# An antibody Fv against a VOC domain-containing protein

The starting design is an antibody Fv that sits across a helix, a loop and the neighbouring strands of its target, a VOC domain-containing protein.

Target sequence: MNIARLDHLVLTVTDIQRSCDFYERVLGFGITSFEENRKALTFGNQKINLHEAGKEFEPKAKAPIPGSADLCFIAKEPLDDVVTHLRNLAIPIEEGPVVCTGATSSILSVYIRDPDENLIEISNEIKK

Starting design: VH: QITLKESGPTLVKPTQTLTLTCTVSGFSLTRHSIHWIRQPPGKALEWLGVIPLHKENVYNAAFMSRLTITKDNSKNQVVLTMNNMDPVDTATYYCARLNNWILSLAYWGQGTLVTVSS VL: DIQMTQSPSSLSASVGDRVTITCKASQDVQSFLAWYQQKPGKAPKLLIYDGSNRVTGVPDRFSGSGYGTDFTFTISSLQPEDIATYFCQQNLLALRTFGQGTKLEIK

Modelled complex:
């Protein structure tokens, strides 16, 4: 068995529009609708589907709880530009800059919270 | 209000272990990291280490063999332990916290002078 | 480790003078650099963050500039209360190294 990639995941949130507003404004994600009233966040060649807590679409995770995610995104911008952007939007940085282990290399990261207190890591890859 | 206060012995003999406690109030250690810094009399500030929220402790390489930082979130305490003290380790020891907006050490304790002598 | 080198190590100036202190990083730190003022017997006080931003309440005679490896701290018109030691610090890495300090005295 050879899996090529993670195609998408589902994030369960307290309020769909609030999460869409956050991810679009803060991370520059696209917002798409599908199957009538379903929402997804889009970035690069990937997406995150959104479920509203208590109104999740089937099939769903066994415990679809807001605030249960820890996500890391690789930014194209240099990290100091990311920090400036976050400040302009009044988003506090919980931790960073700090060196972490990424999937393919070391990464330089800052950590923030989304509206449901999910942990969001925004990173640059560090060249050897 | 945000406060940090260093406490512990002010006199330590060579070879002994120093233990300093930083007691904090006005914020949670689950959301903020405490850094330790020292300053030998008349000399520059030396960053010692931190216990980060999401990663392993980071220590200054010059001290990492004898330095340990631990914390107890329920007691609002961060503890610095430094083994095998020497007279050159005489310094004022500070704990400090970042402002998460500024990303710089904005909140400092008053410092405690630790003298290492026979 | 990123080394921070300040220049000069000491400086004497008159009230009203323009004072300039430089800080050089051994590696590119982008804009992640802070300036501190420390008076005798006191903890350091943060004045400037991200190279050029004044902390709220810091007088506008204090300023910072630079990017990458070369940074400058300026007092546009020196006041008697500005007698202190000034430190730069890089904030790019968790190992947040300080410069060796610049002792400022008034003639």

All structures and binding outcomes here are computed, and none has been checked by experiment. Numbering runs sequentially along each chain, not by an antibody scheme. Binder residues are always marked heavy or light, and the others belong to the target.

The heavy chain follows the target loop from Ala90 to Pro97. Its CDR-H2 meets Glu94 and Glu95, while CDR-H3 pairs backbone to backbone with Ile93. The light chain covers the helix, where CDR-L1 gathers around Asp80 and light Asp50 forms a salt bridge with Arg87. Each candidate is built on the best design so far and compared with it.

## CDR-H2 and CDR-L1 at the acidic patches

The first candidate combines heavy Leu53→Phe with light Ser31→Asn, and is predicted to bind more weakly than the starting design. Heavy Leu53 lies against Glu94 and Glu95, with a backbone hydrogen bond to the latter, and the backbone of light Ser31 bonds to Asp80. The candidate cannot be placed reliably on the target. Either larger side chain might disturb these close approaches, and neither is kept.

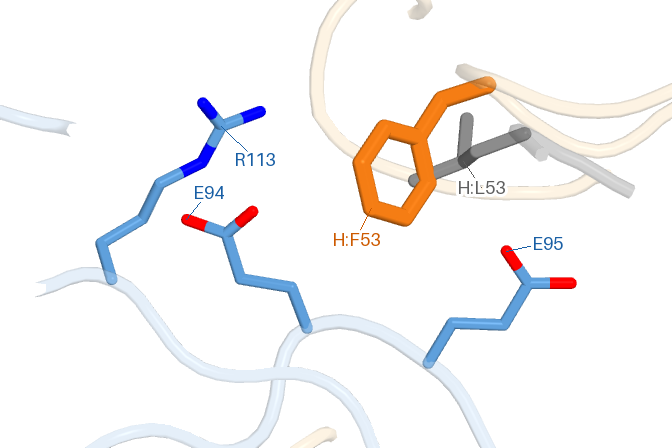
Heavy Leu53→Phe beside Glu94, Glu95 and Arg113, with the old side chain gray, the new one orange and the target's residues blue. These views use one predicted model apiece and draw its polar contacts as dashes; the description keeps to bonds found in a majority of the models.

With heavy Lys55→Thr and light Gln30→Leu, predicted affinity rises above that of the starting design. The threonine rests on Cys100 as the lysine did. The leucine stays against Asp80 but gives up the glutamine's hydrogen bond to its backbone. Elsewhere, light Arg96 gains a hydrogen bond to the backbone of Pro97, so the benefit may come from a small resettling of the interface. Neither swap can be credited alone, and both go forward.

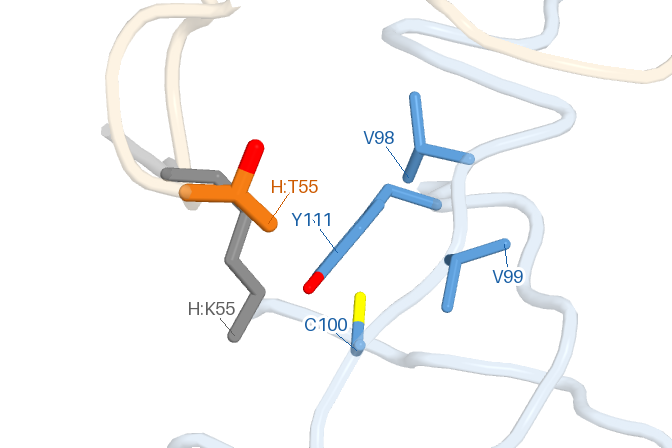
Heavy Lys55→Thr with target Val98, Val99, Cys100 and Tyr111.

## The surface between helix and loop

Next come heavy Ser33→Lys and heavy Asn100→Trp, which, per the model, probably lower affinity sharply. Heavy Ser33 hydrogen-bonds to Glu95, and heavy Asn100 makes the backbone pairing with Ile93. No dependable complex emerges after the swaps. Lysine near a glutamate looks attractive on paper, but both replacements are much larger and may keep the target loop from coming close. Both are dropped.

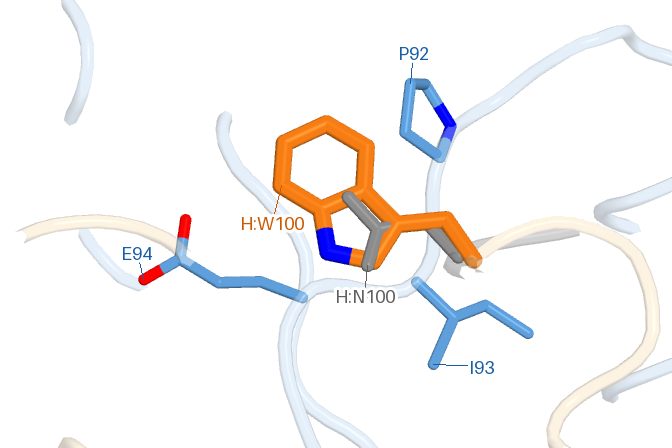
Heavy Asn100→Trp with target Pro92, Ile93 and Glu94.

The predicted effect of heavy Leu53→Phe together with heavy Leu103→Phe is that binding gets much weaker. Heavy Leu53 lines the two glutamates, while heavy Leu103 nestles against Val83 and Ile93, a hydrophobic patch joining helix and loop. With rigid rings in their place, the binding geometry is uncertain, perhaps through crowding. Heavy Phe53 has now appeared in two weaker predictions, though never alone. The leucines stay.

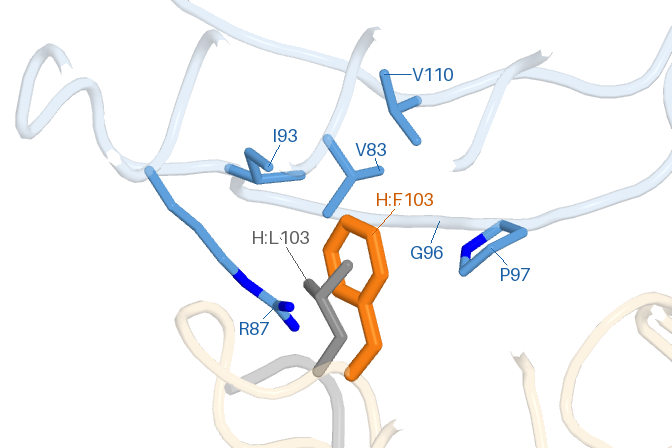
Heavy Leu103→Phe among target Val83, Arg87, Ile93 and Pro97.

For light Phe32→Trp with light Asn91→Asp, predicted binding is far lower. Light Phe32 spans Leu79, Asp80, Val83 and Pro97, whereas light Asn91 only grazes Pro97. There is no trustworthy structure from which to read new contacts. The indole may be too large for a site that phenylalanine already fills, or the new carboxylate may be poorly solvated near the proline. The pair is discarded.

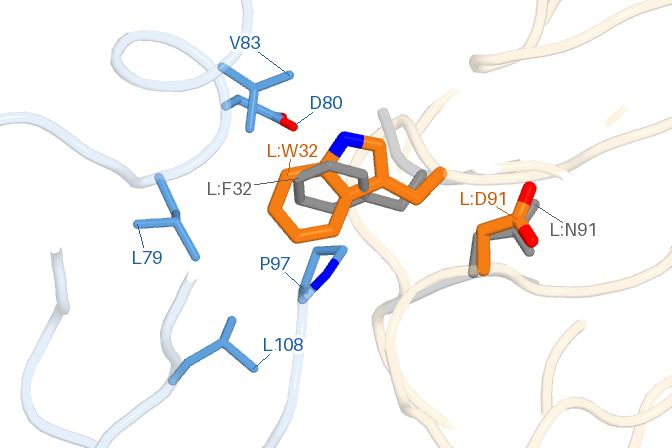
Light Phe32→Trp and light Asn91→Asp with target Leu79, Asp80, Val83, Pro97 and Leu108.

With heavy Pro52→Leu included, the Fv is expected to outbind the best design so far. The proline hardly reaches Glu95, but leucine extends far enough to lie against both Glu95 and Val98, plausibly filling spare room with nonpolar surface. Light Arg96 also moves its hydrogen bond from the backbone of Pro97 to that of Gly96, and heavy Ile102 loses a backbone bond to Arg87. This swap is carried forward.

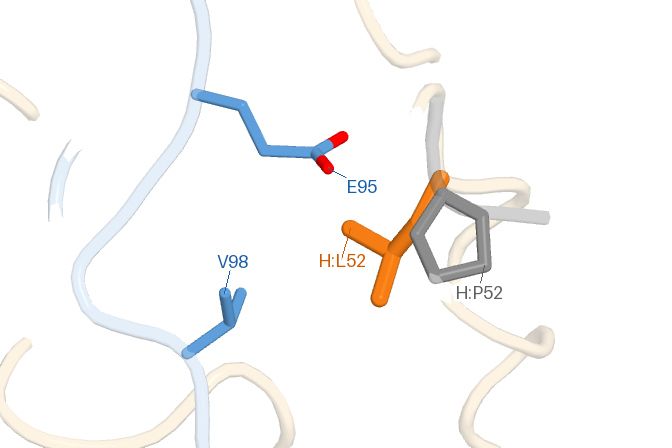
Heavy Pro52→Leu with target Glu95 and Val98.

The heavy Leu103→Asp candidate is predicted to show far weaker binding than the best design so far. The leucine's packing against Val83 and Ile93 gives way to a complex too uncertain to interpret. Because this swap comes alone, the inference is cleaner: a short, charged side chain would have to shed water against a greasy patch that offers little in return. Leucine is retained.

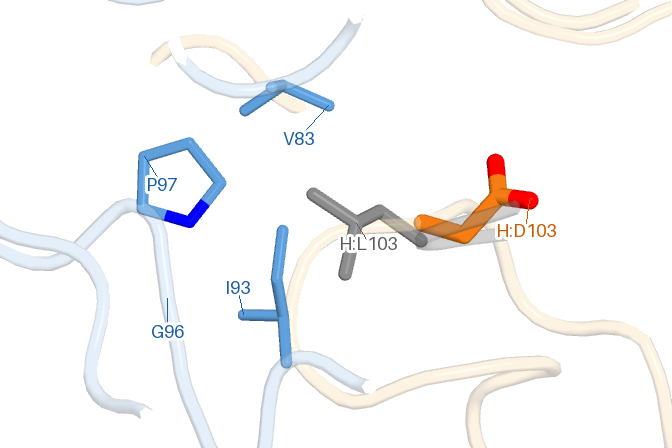
Heavy Leu103→Asp, laid onto the earlier design's pose, with target Val83, Ile93, Gly96 and Pro97.

## CDR-L3 near Pro97

With light Arg96→Asn, modelled affinity sinks below that of the best design so far. Arginine reaches the backbone of Gly96, while the shorter asparagine holds no lasting contact with the target. Other contacts appear, with heavy Thr55 against Cys100, light Leu93 against Val99 and the heavy Ile102 backbone bonded to Arg87. They apparently do not make up for losing the long hydrogen-bond donor, so the arginine stays.

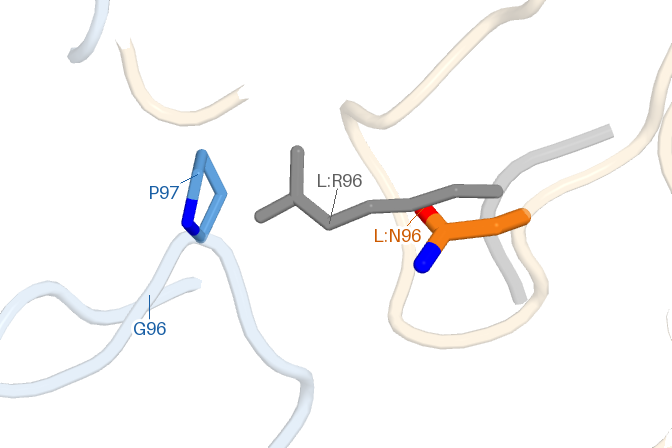
Light Arg96→Asn with target Gly96 and Pro97.

Per the model, light Ala94→Arg probably lowers affinity a great deal. The alanine just brushes Pro97 and Val98, and the arginine finds Val99. Meanwhile light Arg96 shifts from Gly96 back to Pro97, heavy Arg31 loses its packing against Glu94, and heavy Ile102 regains its bond to Arg87. The added bulk and charge may displace the Fv, although these contacts hardly explain so large a loss. Alanine remains.

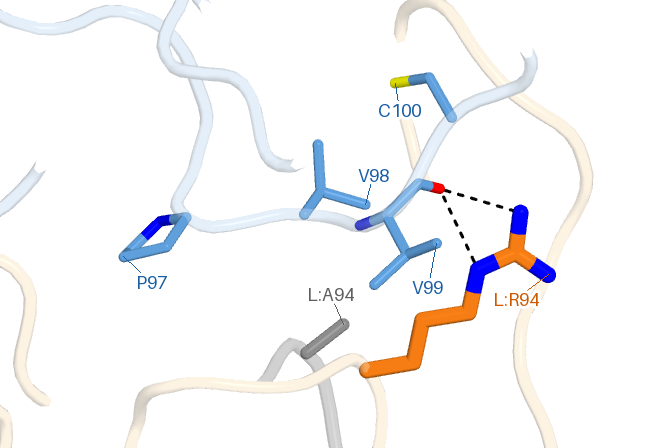
Light Ala94→Arg with target Pro97, Val98, Val99 and Cys100.

## Along the target loop

The expected effect of heavy Asn100→Gln is that binding gets stronger. The backbone pairing with Ile93 survives, while the side chain trades its hydrogen bond and packing at Ile93 for contact with Pro92. One extra methylene seems to let it lie more comfortably along the proline ring, even at the cost of a polar bond. Glutamine joins the best design so far.

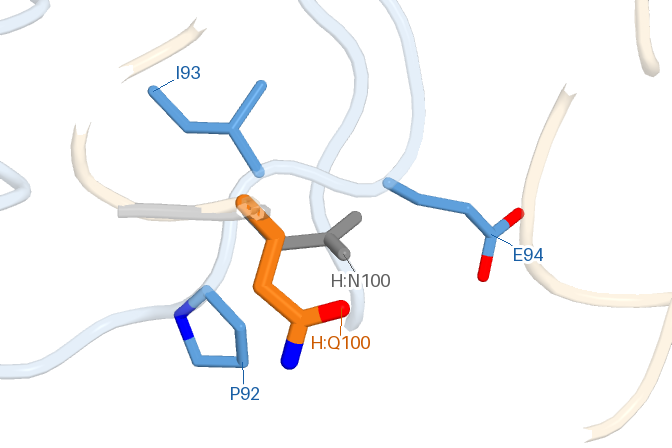
Heavy Asn100→Gln with target Pro92, Ile93 and Glu94.

For heavy Arg31→Tyr with light Leu93→Ile, computed binding is lower. Heavy Arg31 forms salt bridges with Glu94 and Glu117, despite the like charge of Arg113 nearby. Tyrosine loses both and only skims Glu94. On the light chain, isoleucine settles against Val99, which leucine scarcely reached. The lost charge pairing is the more plausible cause, though the swaps are not separated, and neither is kept.

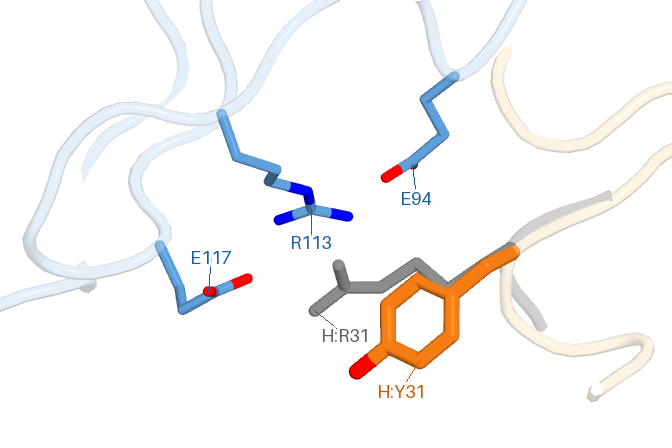
Heavy Arg31→Tyr with target Glu94, Arg113 and Glu117.

Carrying light Asn91→Tyr, the Fv is expected to track the best design so far closely. Both side chains make only glancing contact with Pro97, so the ring appears to be accommodated without adding useful interface. The asparagine is left in place.

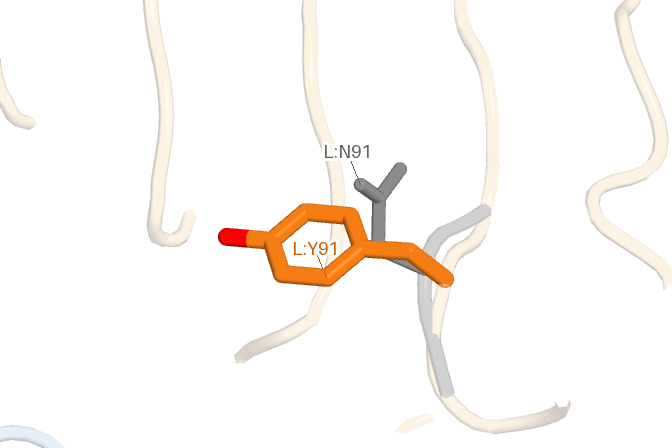
Light Asn91→Tyr, with no target residue close enough to be drawn.

## Around Arg87

The candidate with heavy Trp101→Leu and light Leu93→Thr is predicted to bind more strongly than the best design so far. The tryptophan lies over Ala90 and Pro92. Leucine keeps the backbone hydrogen bond to Arg87 and fits against Arg87, Ala90 and Ile91, where the helix runs into the loop. Light Thr93, like its predecessor, stays at the fringe of Pro97, Val99 and Leu108.

Further away, light Ala94 pairs backbone to backbone with Pro97, heavy Thr55 gains a backbone bond to Glu95, and heavy Gln100 adds packing against Ile93. Glu95 loses its hydrogen bond from heavy Ser33 and its packing with heavy Leu53. The smaller side chains may let the loop seat better, but the credit cannot be divided. Both go forward.

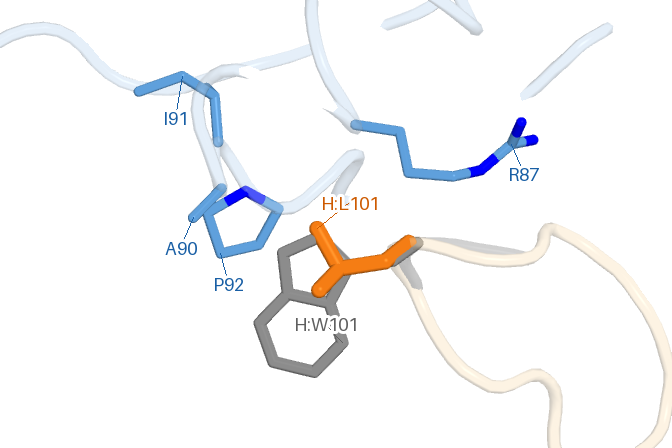
Heavy Trp101→Leu with target Arg87, Ala90, Ile91 and Pro92.

With heavy Ile102→Leu and light Asn53→Tyr, predicted affinity stays about level with the best design so far. Both positions have only marginal contact with Arg87 before and after, which probably explains why so little changes. Neither swap is adopted.

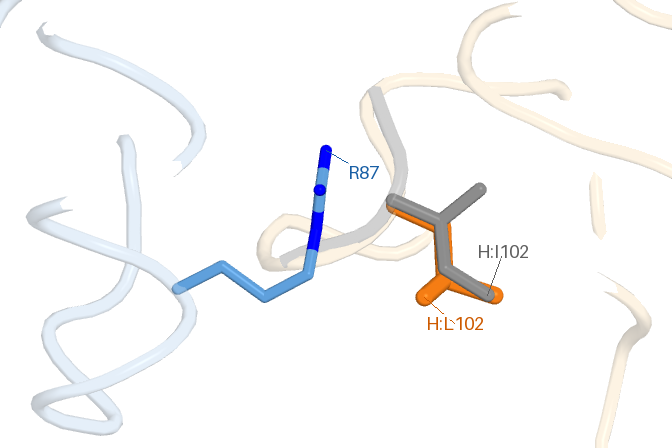
Heavy Ile102→Leu with target Arg87.

## The whole interface

The best design overall carries heavy Pro52→Leu, Lys55→Thr, Asn100→Gln and Trp101→Leu, together with light Gln30→Leu and Leu93→Thr. Its interface is modelled with confidence, and it is predicted to bind far better than the start.

Final design: VH: QITLKESGPTLVKPTQTLTLTCTVSGFSLTRHSIHWIRQPPGKALEWLGVILLHTENVYNAAFMSRLTITKDNSKNQVVLTMNNMDPVDTATYYCARLNQLILSLAYWGQGTLVTVSS VL: DIQMTQSPSSLSASVGDRVTITCKASQDVLSFLAWYQQKPGKAPKLLIYDGSNRVTGVPDRFSGSGYGTDFTFTISSLQPEDIATYFCQQNLTALRTFGQGTKLEIK

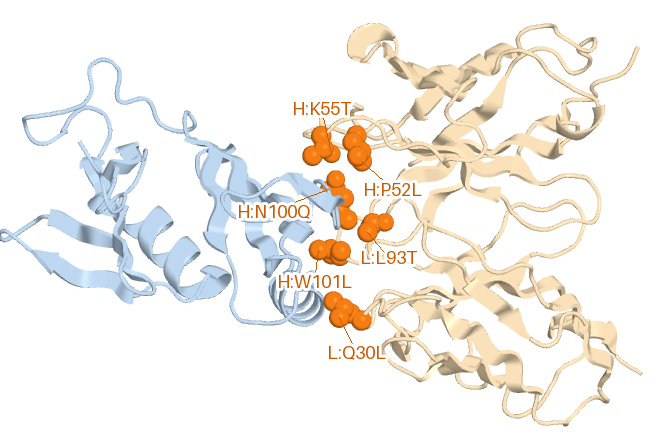
The whole final complex, with the target pale blue, the binder pale orange and the side chains that differ from the start as orange spheres.

The predictions favor a binder that follows the target loop's exposed backbone, with heavy Gln100 bonded to Ile93, light Arg96 reaching Gly96 and a small light Ala94 paired with Pro97. The acidic patch suits a positive charge at heavy 31 for Glu94 and Glu117, hydrogen-bonding groups such as heavy His54 and Thr55, and a leucine at heavy 52 alongside Glu95.

Toward the helix, they favor moderate hydrophobic side chains: heavy Leu103 and light Phe32 around Val83, and heavy Leu101 by Ala90. Light Ser31 and Tyr67 supply hydrogen bonds to Asp80, and light Asp50 balances Arg87.

The clearest things to avoid are a carboxylate at heavy 103, an arginine at light 94 and a short side chain at light 96. Larger aromatics at heavy 53, 100 and 103 or light 32 also look unfavorable, though they appear only in paired swaps. Extra size seems to pay when it is modest and reaches nearby target surface while preserving the close approach of the backbones.